The target is a bacterial DUF4258 domain-containing protein.

Target sequence: MENDKRVRLFVDSAVRKELEQRRLSDEEIQRTISLSEKTGKKFVHPVTGHFLAGARQDKVTIWVEYAPREDGFDIYKAYQYRLEVFAWDLKTGNTRGD

Starting nanobody, numbered sequentially along the chain: QVQLVESGGGPVEAGGSLRLSCAASGRISSNYLLAWFRQAPGKEREFLSVLMWSGGMYSIADSVKGRFTMSRDPAKITVYLQMNGLKPEDTAVYYCAAREPVDIEFIDDPSAYYDWGQGTQVTVSS

Backbone model:
Amino acid sequence: MENDKRVRLFVDSAVRKELEQRRLSDEEIQRTISLSEKTGKKFVHPVTGHFLAGARQDKVTIWVEYAPREDGFDIYKAYQYRLEVFAWDLKTGNTRGD
Amino acid sequence: QVQLVESGGGPVEAGGSLRLSCAASGRISSNYLLAWFRQAPGKEREFLSVLMWSGGMYSIADSVKGRFTMSRDPAKITVYLQMNGLKPEDTAVYYCAAREPVDIEFIDDPSAYYDWGQGTQVTVSS
């Protein structure tokens, strides 16, 4: 896409199992982190310092908790959040499922 | 819908500190976003900070990073804005706002928030 370089993901076995259960791909996670790193828009955990990135794809937002490391990112958690009835395109108006 | 009530504003001398509170009532989902904005006279609303209710993760606007911090108390369903090193240019009405998350792109856009408090006045004397 805008940058062809893939960010390297470091995922322990327990987290990998959860990602597979949720059917979240490395590509989705990489895209989500890349957006937040490019824009600087990310949340920070007040205790651990881990970041939370989010990226919307259609009616689902993918959330990723991560931290930078020397040659990539550690992945601590990722999940999907469905926005079907509450999604807004505020620049063009309400886009609820009509 | 979420109802929001701000408190803790008032007059303060330059260099001083205030802690604003925003008490929430109604339904709050785990991913609900609670944000602080301010509006100085003759200016548009300015984003200050946002907190995701689940886990208390937050983001702070660069303009106030280092001086303002955001936190929550889950037992009281309340978020806080701790403001240190206050300057006369911090004089404004401070608003709490809430929304369900759509994505991270619009967290700093006041038009993306549908639940707002009444505001609390902060006046910083020089």
């Amino acid at each position: 896409m805008e940058n062809d370089k893939r960010v390297r993901l470091f995922v322990d076995s327990a987290v990998r199992k959860e990602l597979e259960q949720r059917r979240l791909s490395d590509e989705e996670i990489q895209r989500t982190i890349s957006l937040s790193e490019k824009t600087g828009k990310k949340f920070v955990h007040p205790v651990t310092g881990h970041f939370l990135a989010g990226a919307r794809q259609d009616k689902v937002t993918i959330w990723v908790e991560y931290a930078p490391r020397e040659d990539g990112f550690d992945i601590y958690k990722a999940y999907q959040y469905r926005l079907e009835v509450f999604a807004w395109d505020l620049k063009t108006g309400n886009t609820r499922g009509d | 819908q979420v109802q929001l009530v701000e408190s803790g504003g008032g007059p303060v001398e330059a260099g001083g500190s205030l802690r604003l509170s925003c008490a929430a009532s109604g339904r709050i989902s785990s991913n609900y976003l609670l944000a602080w904005f301010r509006q100085a006279p003759g200016k548009e609303r300015e984003f200050l900070s946002v907190l995701m209710w689940s886990g208390g993760m937050y983001s702070i606007a660069d303009s106030v990073k280092g001086r303002f911090t955001m936190s929550r108390d889950p037992a009281k369903i309340t978020v806080y804005l701790q403001m240190n090193g206050l300057k006369p240019e911090d004089t404004a009405v401070y608003y709490c706002a809430a929304r369900e998350p759509v994505d991270i792109e619009f967290i700093d856009d006041p038009s993306a928030y549908y639940d707002w408090g009444q505001g609390t006045q902060v006046t910083v004397s020089s």

Every structure and outcome below reflects a computational prediction about the interface, not an experimental measurement.

## Mutant 1: position 104

Swapping I to Y at position 104, in the binder's CDR3, is predicted to impair binding. The original I104 nestles against target K41, K42, F43 and G54, whereas the tyrosine version cannot be placed on the target with confidence. The aromatic ring is probably too bulky for this spot, and the starting design remains the incumbent.

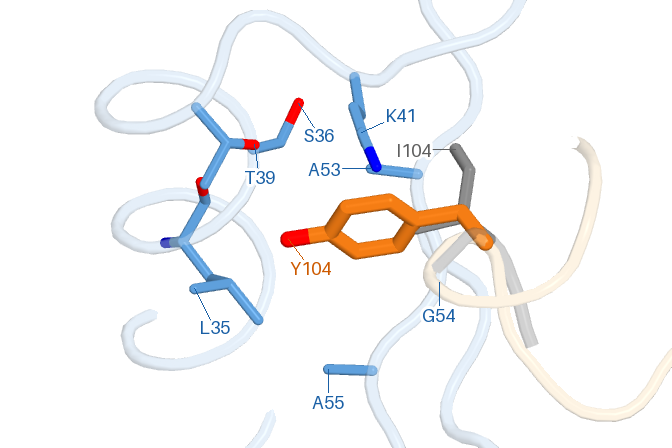
I to Y at position 104 near target K41, A53 and G54, with the old side chain in gray, the new one in orange and target residues in blue. Only one of the repeated predictions is pictured each time, with dashes for its possible hydrogen bonds; the text goes by what most predictions agree on, which may be fewer bonds.

## Mutant 2: position 58

With Y to R at position 58, in CDR2, the mutant ranks about level with the incumbent and is not kept. Both residues form a backbone-to-backbone hydrogen bond with target V44 and touch P46. Arginine gives up the packing on V44, the pose shifts, and binder D103 leaves target R56. The backbone bond may matter more here than the side chain.

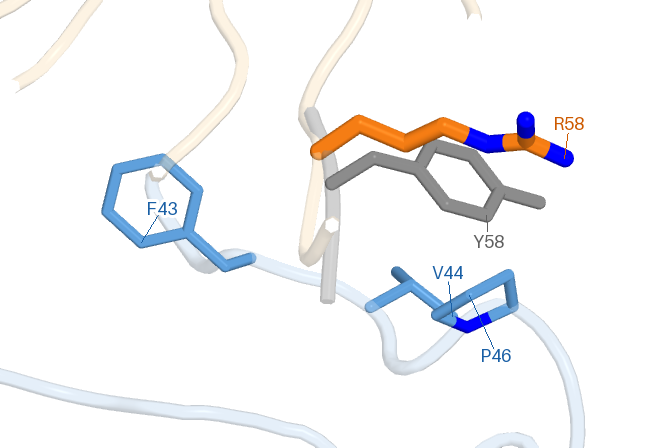
Y to R at position 58, beside target F43, V44 and P46.

## Mutant 3: position 101

The CDR3 swap of P to A at position 101 outperforms the incumbent in silico. Proline rests on target W63 and Y81, while alanine keeps only W63, so the contacts do not explain the gain. Removing the proline ring may let the loop settle more comfortably. This mutant becomes the incumbent.

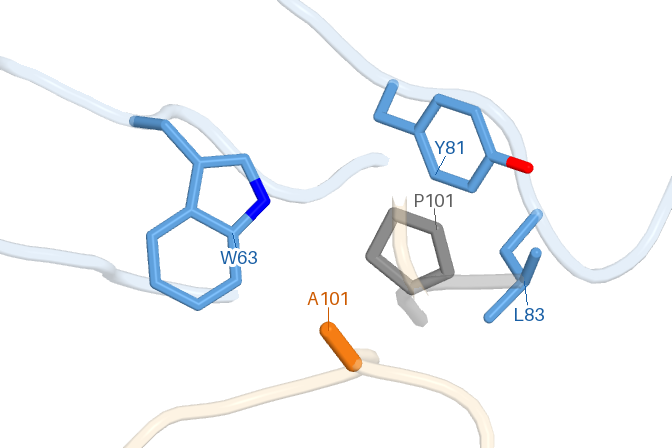
P to A at position 101, with target W63, Y81 and L83.

## Mutant 4: position 30

Changing S to D at position 30, in CDR1, leaves predicted binding essentially unchanged. Neither residue makes lasting contact with the target, so the added negative charge presumably has no partner to attract or repel. The swap is dropped.

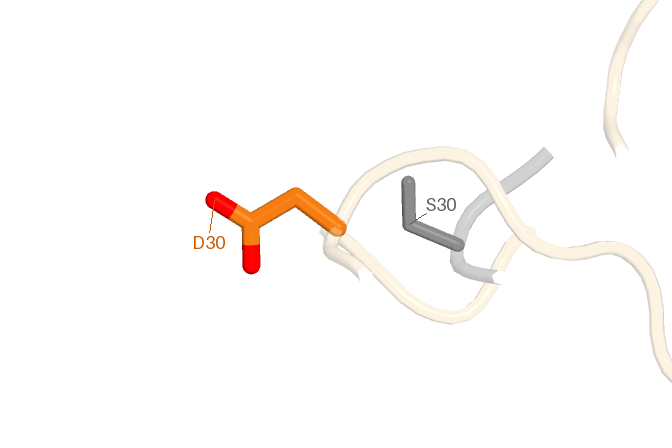
S to D at position 30, with no target residue near enough to draw.

## Mutant 5: position 104

A swap of I to E at position 104 is expected to reduce affinity sharply. In the incumbent, the isoleucine lies among target K41, K42, F43, G54 and W63; with glutamate, no reliable pose emerges. Despite the nearby lysines, pressing a carboxylate against aromatic rings and backbone likely costs too much, since the charge must shed its water. I104 stays.

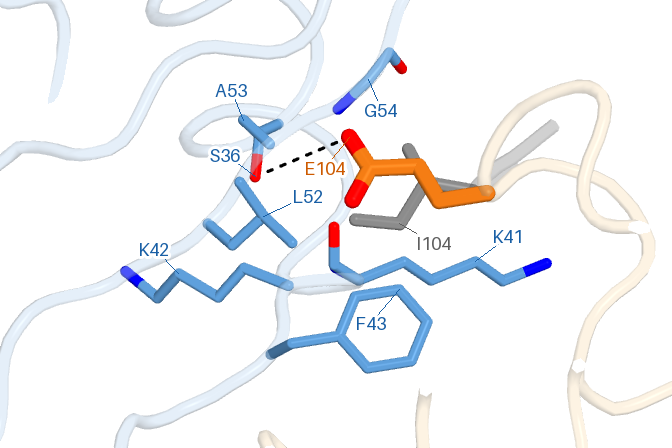
I to E at position 104, among target K41, K42, F43 and G54.

## Mutant 6: position 58

Replacing Y to T at position 58 makes no appreciable difference to the ranking. Threonine preserves the backbone hydrogen bond to target V44 but loses the packing on V44 and P46, which suggests that the tyrosine ring contributes little. The incumbent is unchanged.

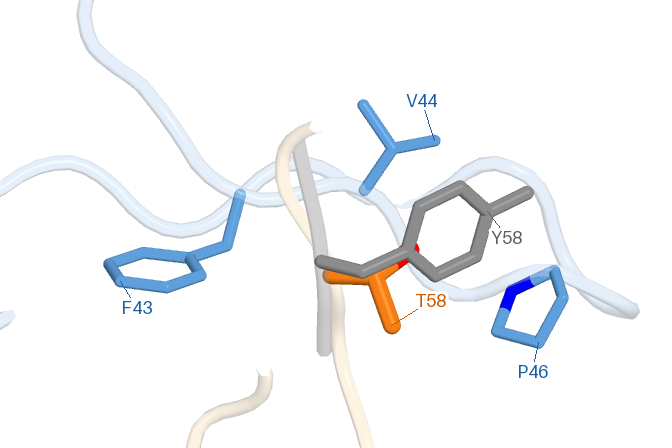
Y to T at position 58, next to target F43, V44 and P46.

## Mutant 7: positions 50 and 100

This mutant pairs V to N at position 50, in CDR2, with E to R at position 100, in CDR3, and it ranks far lower. Binder V50 leans on target F43, which asparagine only grazes. Position 100 trades a faint contact with target L83 for one with D98.

As the pose shifts, binder F106 reaches target K41, but I104 loses its packing there, E105 loses its backbone hydrogen bond to it, and I107 leaves target F43. A polar amide may suit the nonpolar surroundings of F43 poorly, though the charge reversal could also be responsible. Both swaps are discarded.

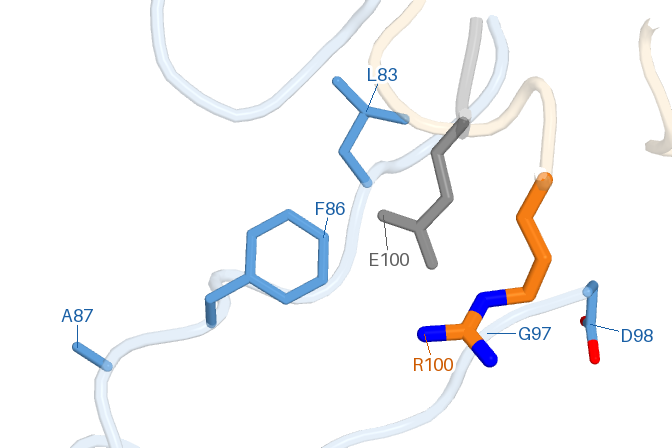
E to R at position 100, near target L83, F86 and D98.

## Mutant 8: positions 58 and 108

Together, Y to F at position 58 and D to S at position 108, in CDR3, underperform badly in silico. Binder F58 retains the backbone bond to target V44 and the contact with P46, though not the packing on V44. The salt bridge from binder D108 to target K41 dwindles to a passing touch, and binder I107 comes off F43. Since position 58 tolerates other swaps, the missing salt bridge is the likelier cause, but it is not tested alone. Neither swap is kept.

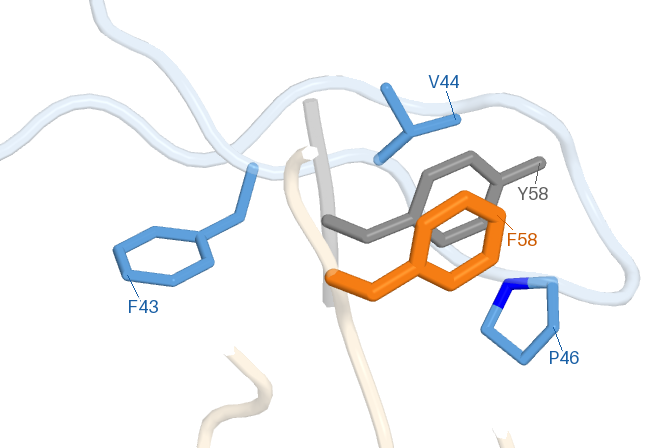
Y to F at position 58, facing target F43, V44 and P46.

## Mutant 9: positions 59 and 101

Combining S to G at position 59, in CDR2, with A to D at position 101 is predicted to impair binding severely. Position 59 only brushes target K42 and F43 in either form. Binder A101 sits on target W63, whereas aspartate leaves it and hardly reaches L83 and F86.

In the shifted pose, binder D103 gains a salt bridge to target R56, but N31 loses target Y81, and V102 loses its links to target T61 and L83. A charge may be unwelcome beside W63, and glycine may loosen CDR2. The incumbent stands.

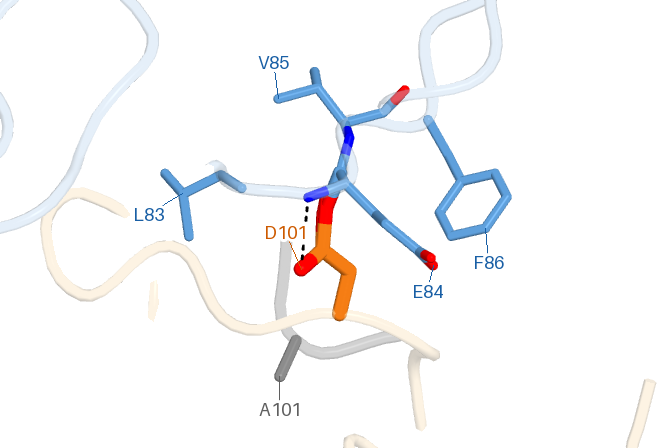
A to D at position 101, with the old binder overlaid on the new pose near target L83, V85 and F86.

## Mutant 10: positions 27 and 52

With R to T at position 27, in CDR1, and M to G at position 52, in CDR2, predicted affinity falls steeply. Binder R27 has no regular target partner, but M52 lies against target F43 and W63, and the mutant has no trustworthy pose. Methionine fits well against aromatic rings, so stripping it away is the more plausible culprit, although the swaps are not separated. Both are rejected.

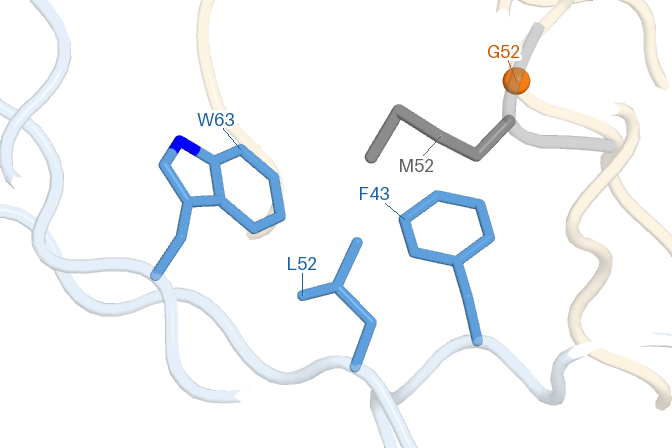
M to G at position 52, by target F43, L52 and W63.

## Mutant 11: positions 102 and 103

The neighboring CDR3 swaps V to A at position 102 and D to L at position 103 rank far below the incumbent. Like valine, A102 hydrogen-bonds to target T61 through its backbone and touches L83. Binder D103 skims target R56, T61 and W63, while leucine packs against L83 instead. The pose moves, and binder M57 loses target E65. These modest changes do not readily explain so large a drop. Neither swap is retained.

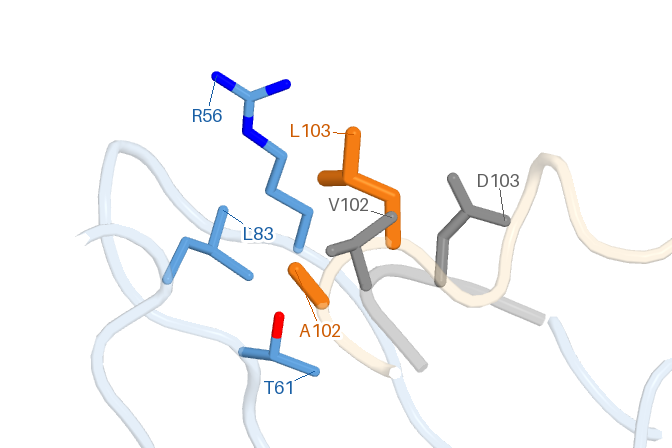
V to A at position 102 and D to L at position 103, with target R56, T61 and L83.

## Mutant 12: positions 102 and 104

Introducing V to R at position 102 along with I to T at position 104 is expected to enhance affinity. Binder R102 keeps valine's links to target T61 and L83 and also lies against R56, despite their like charges. T104 retains packing on target K42, F43 and W63, adds A53, and makes hydrogen bonds to the backbone of K41 and G54, including a backbone-to-backbone bond with G54.

The pose shifts, with binder D108 gaining packing on target K41 and M57 losing target E65. Threonine is compact, uncharged and branched like isoleucine, so it plausibly fits while its hydroxyl satisfies the target's backbone. Neither swap can take sole credit, and both enter the new incumbent.

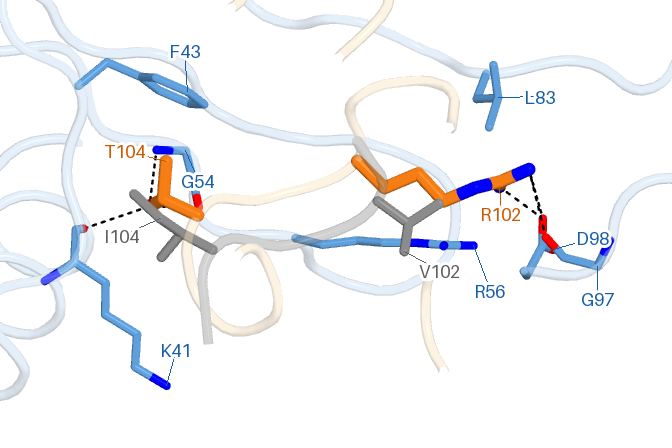
I to T at position 104 and V to R at position 102, with target K41, F43, G54, R56 and L83.

## Mutant 13: position 57

The CDR2 swap of M to I at position 57 is predicted to impair binding greatly. Methionine spans target F43, V44, H45 and L52, and isoleucine keeps all but V44. The pose shifts, pulling binder Y58 out of its packing on target V44 and P46, and I107 away from F43. Both side chains are hydrophobic, so shape is the likely issue: a long, flexible chain can follow this surface better than a branched one. M57 stays.

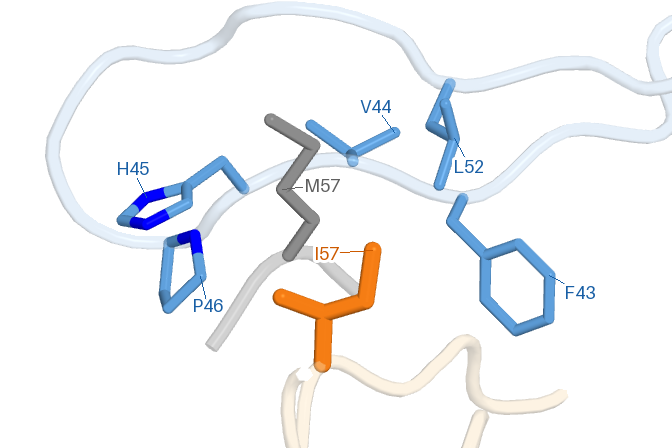
M to I at position 57, against target F43, V44, H45 and L52.

## Mutant 14: positions 58 and 112

A mutant carrying Y to T at position 58 and A to N at position 112, in CDR3, ranks higher than the incumbent. T58 again keeps just the backbone bond to target V44, and position 112 has no persistent target contact before or after. Elsewhere, binder E100 gains a hydrogen bond to target Y81 and R102 reaches target L90, while D108 loses its packing on K41.

The benefit may be indirect, through the shape of CDR3. T58 alone is neutral in mutant 6, but that background differs, so N112 cannot be credited with certainty. Both swaps are carried forward.

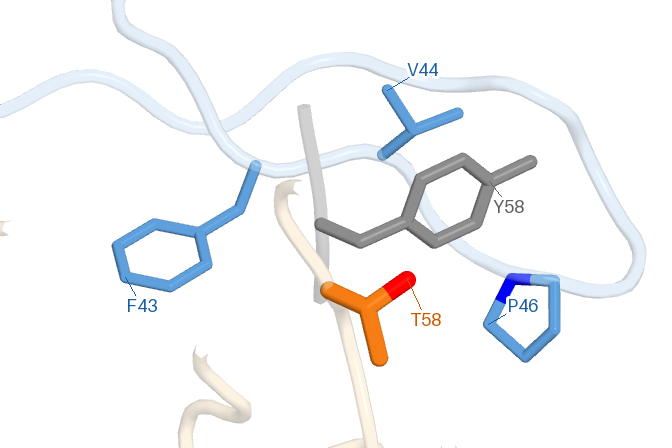
Y to T at position 58, alongside target F43, V44 and P46.

## Mutant 15: positions 50 and 111

Pairing V to I at position 50 with S to R at position 111, in CDR3, underperforms by a wide margin in silico. Binder I50 still touches target F43, but R111 loses serine's hydrogen bond to the backbone of target L90. Binder N31 gains a hydrogen bond to target Y81, while S59 and I107 come off F43 and R102 leaves L90. The larger isoleucine may crowd its neighbors around F43, or arginine may unsettle CDR3. The incumbent holds.

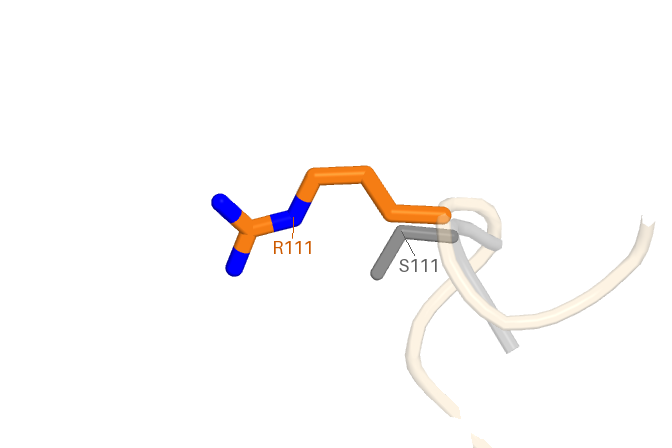
S to R at position 111, with the old binder overlaid on the new pose and no target residue near enough to draw.

## Mutant 16: position 111

Swapping S to D at position 111 performs about as well as the incumbent in silico. Aspartate forfeits the hydrogen bond to target L90 and only grazes T92, and binder R102 also loses L90. These contacts therefore seem dispensable, and their loss alone is unlikely to explain mutant 15. The swap is not adopted.

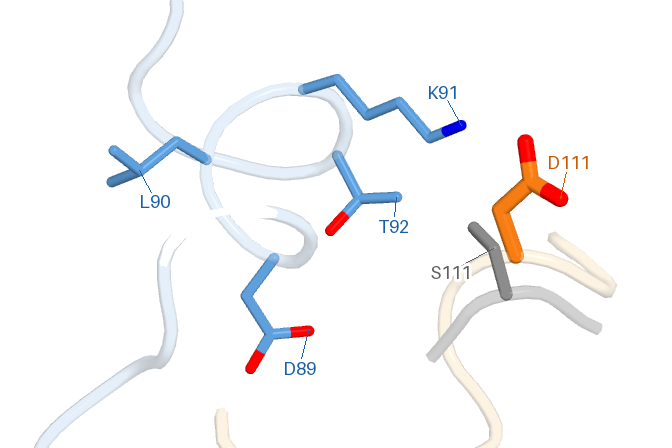
S to D at position 111, near target D89, L90, K91 and T92.

## What the target wants from a binder

The best design is mutant 14, which ranks far higher than the start and has a confidently predicted interface. It carries T58, A101, R102, T104 and N112.

Final sequence: QVQLVESGGGPVEAGGSLRLSCAASGRISSNYLLAWFRQAPGKEREFLSVLMWSGGMTSIADSVKGRFTMSRDPAKITVYLQMNGLKPEDTAVYYCAAREARDTEFIDDPSNYYDWGQGTQVTVSS

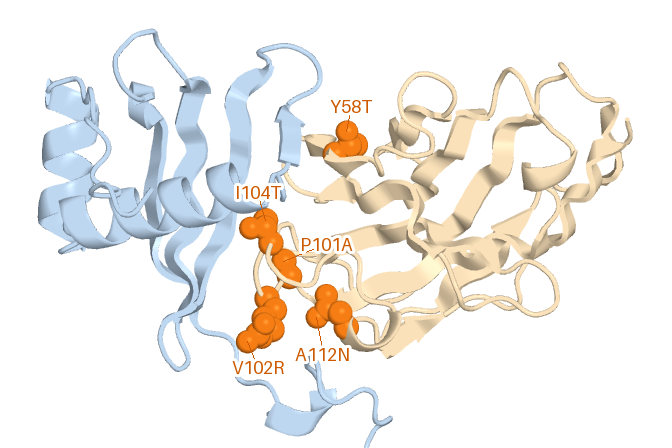
The final complex, with the target in pale blue, the binder in pale orange and side chains that differ from the start as orange spheres.

The predictions favor a close-fitting, largely nonpolar cover for target F43, L52 and W63. Binder L33, V50, M52, M57 and I107 surround F43, with M52 and M57 extending to L52, and M52 and a small A101 meeting W63. Shape appears to count, since even isoleucine is a poor substitute for M57.

Around this core, the favored design bonds to the target's backbone: binder T58 to V44, S59 to K42, and T104 to K41 and G54. Position 104 seems to need a compact, uncharged side chain, while position 58 accepts varied ones. Binder E105 and an acidic D108 hold target K41, N31 and E100 meet target Y81, and R102 bonds through its backbone to target T61.

The predictions argue against a bulky ring or a negative charge at binder position 104, and against isoleucine at 57. On the weaker evidence of paired swaps, they also discourage changing V50, removing the side chain of M52, putting a charge at 101 or giving up the D108 salt bridge.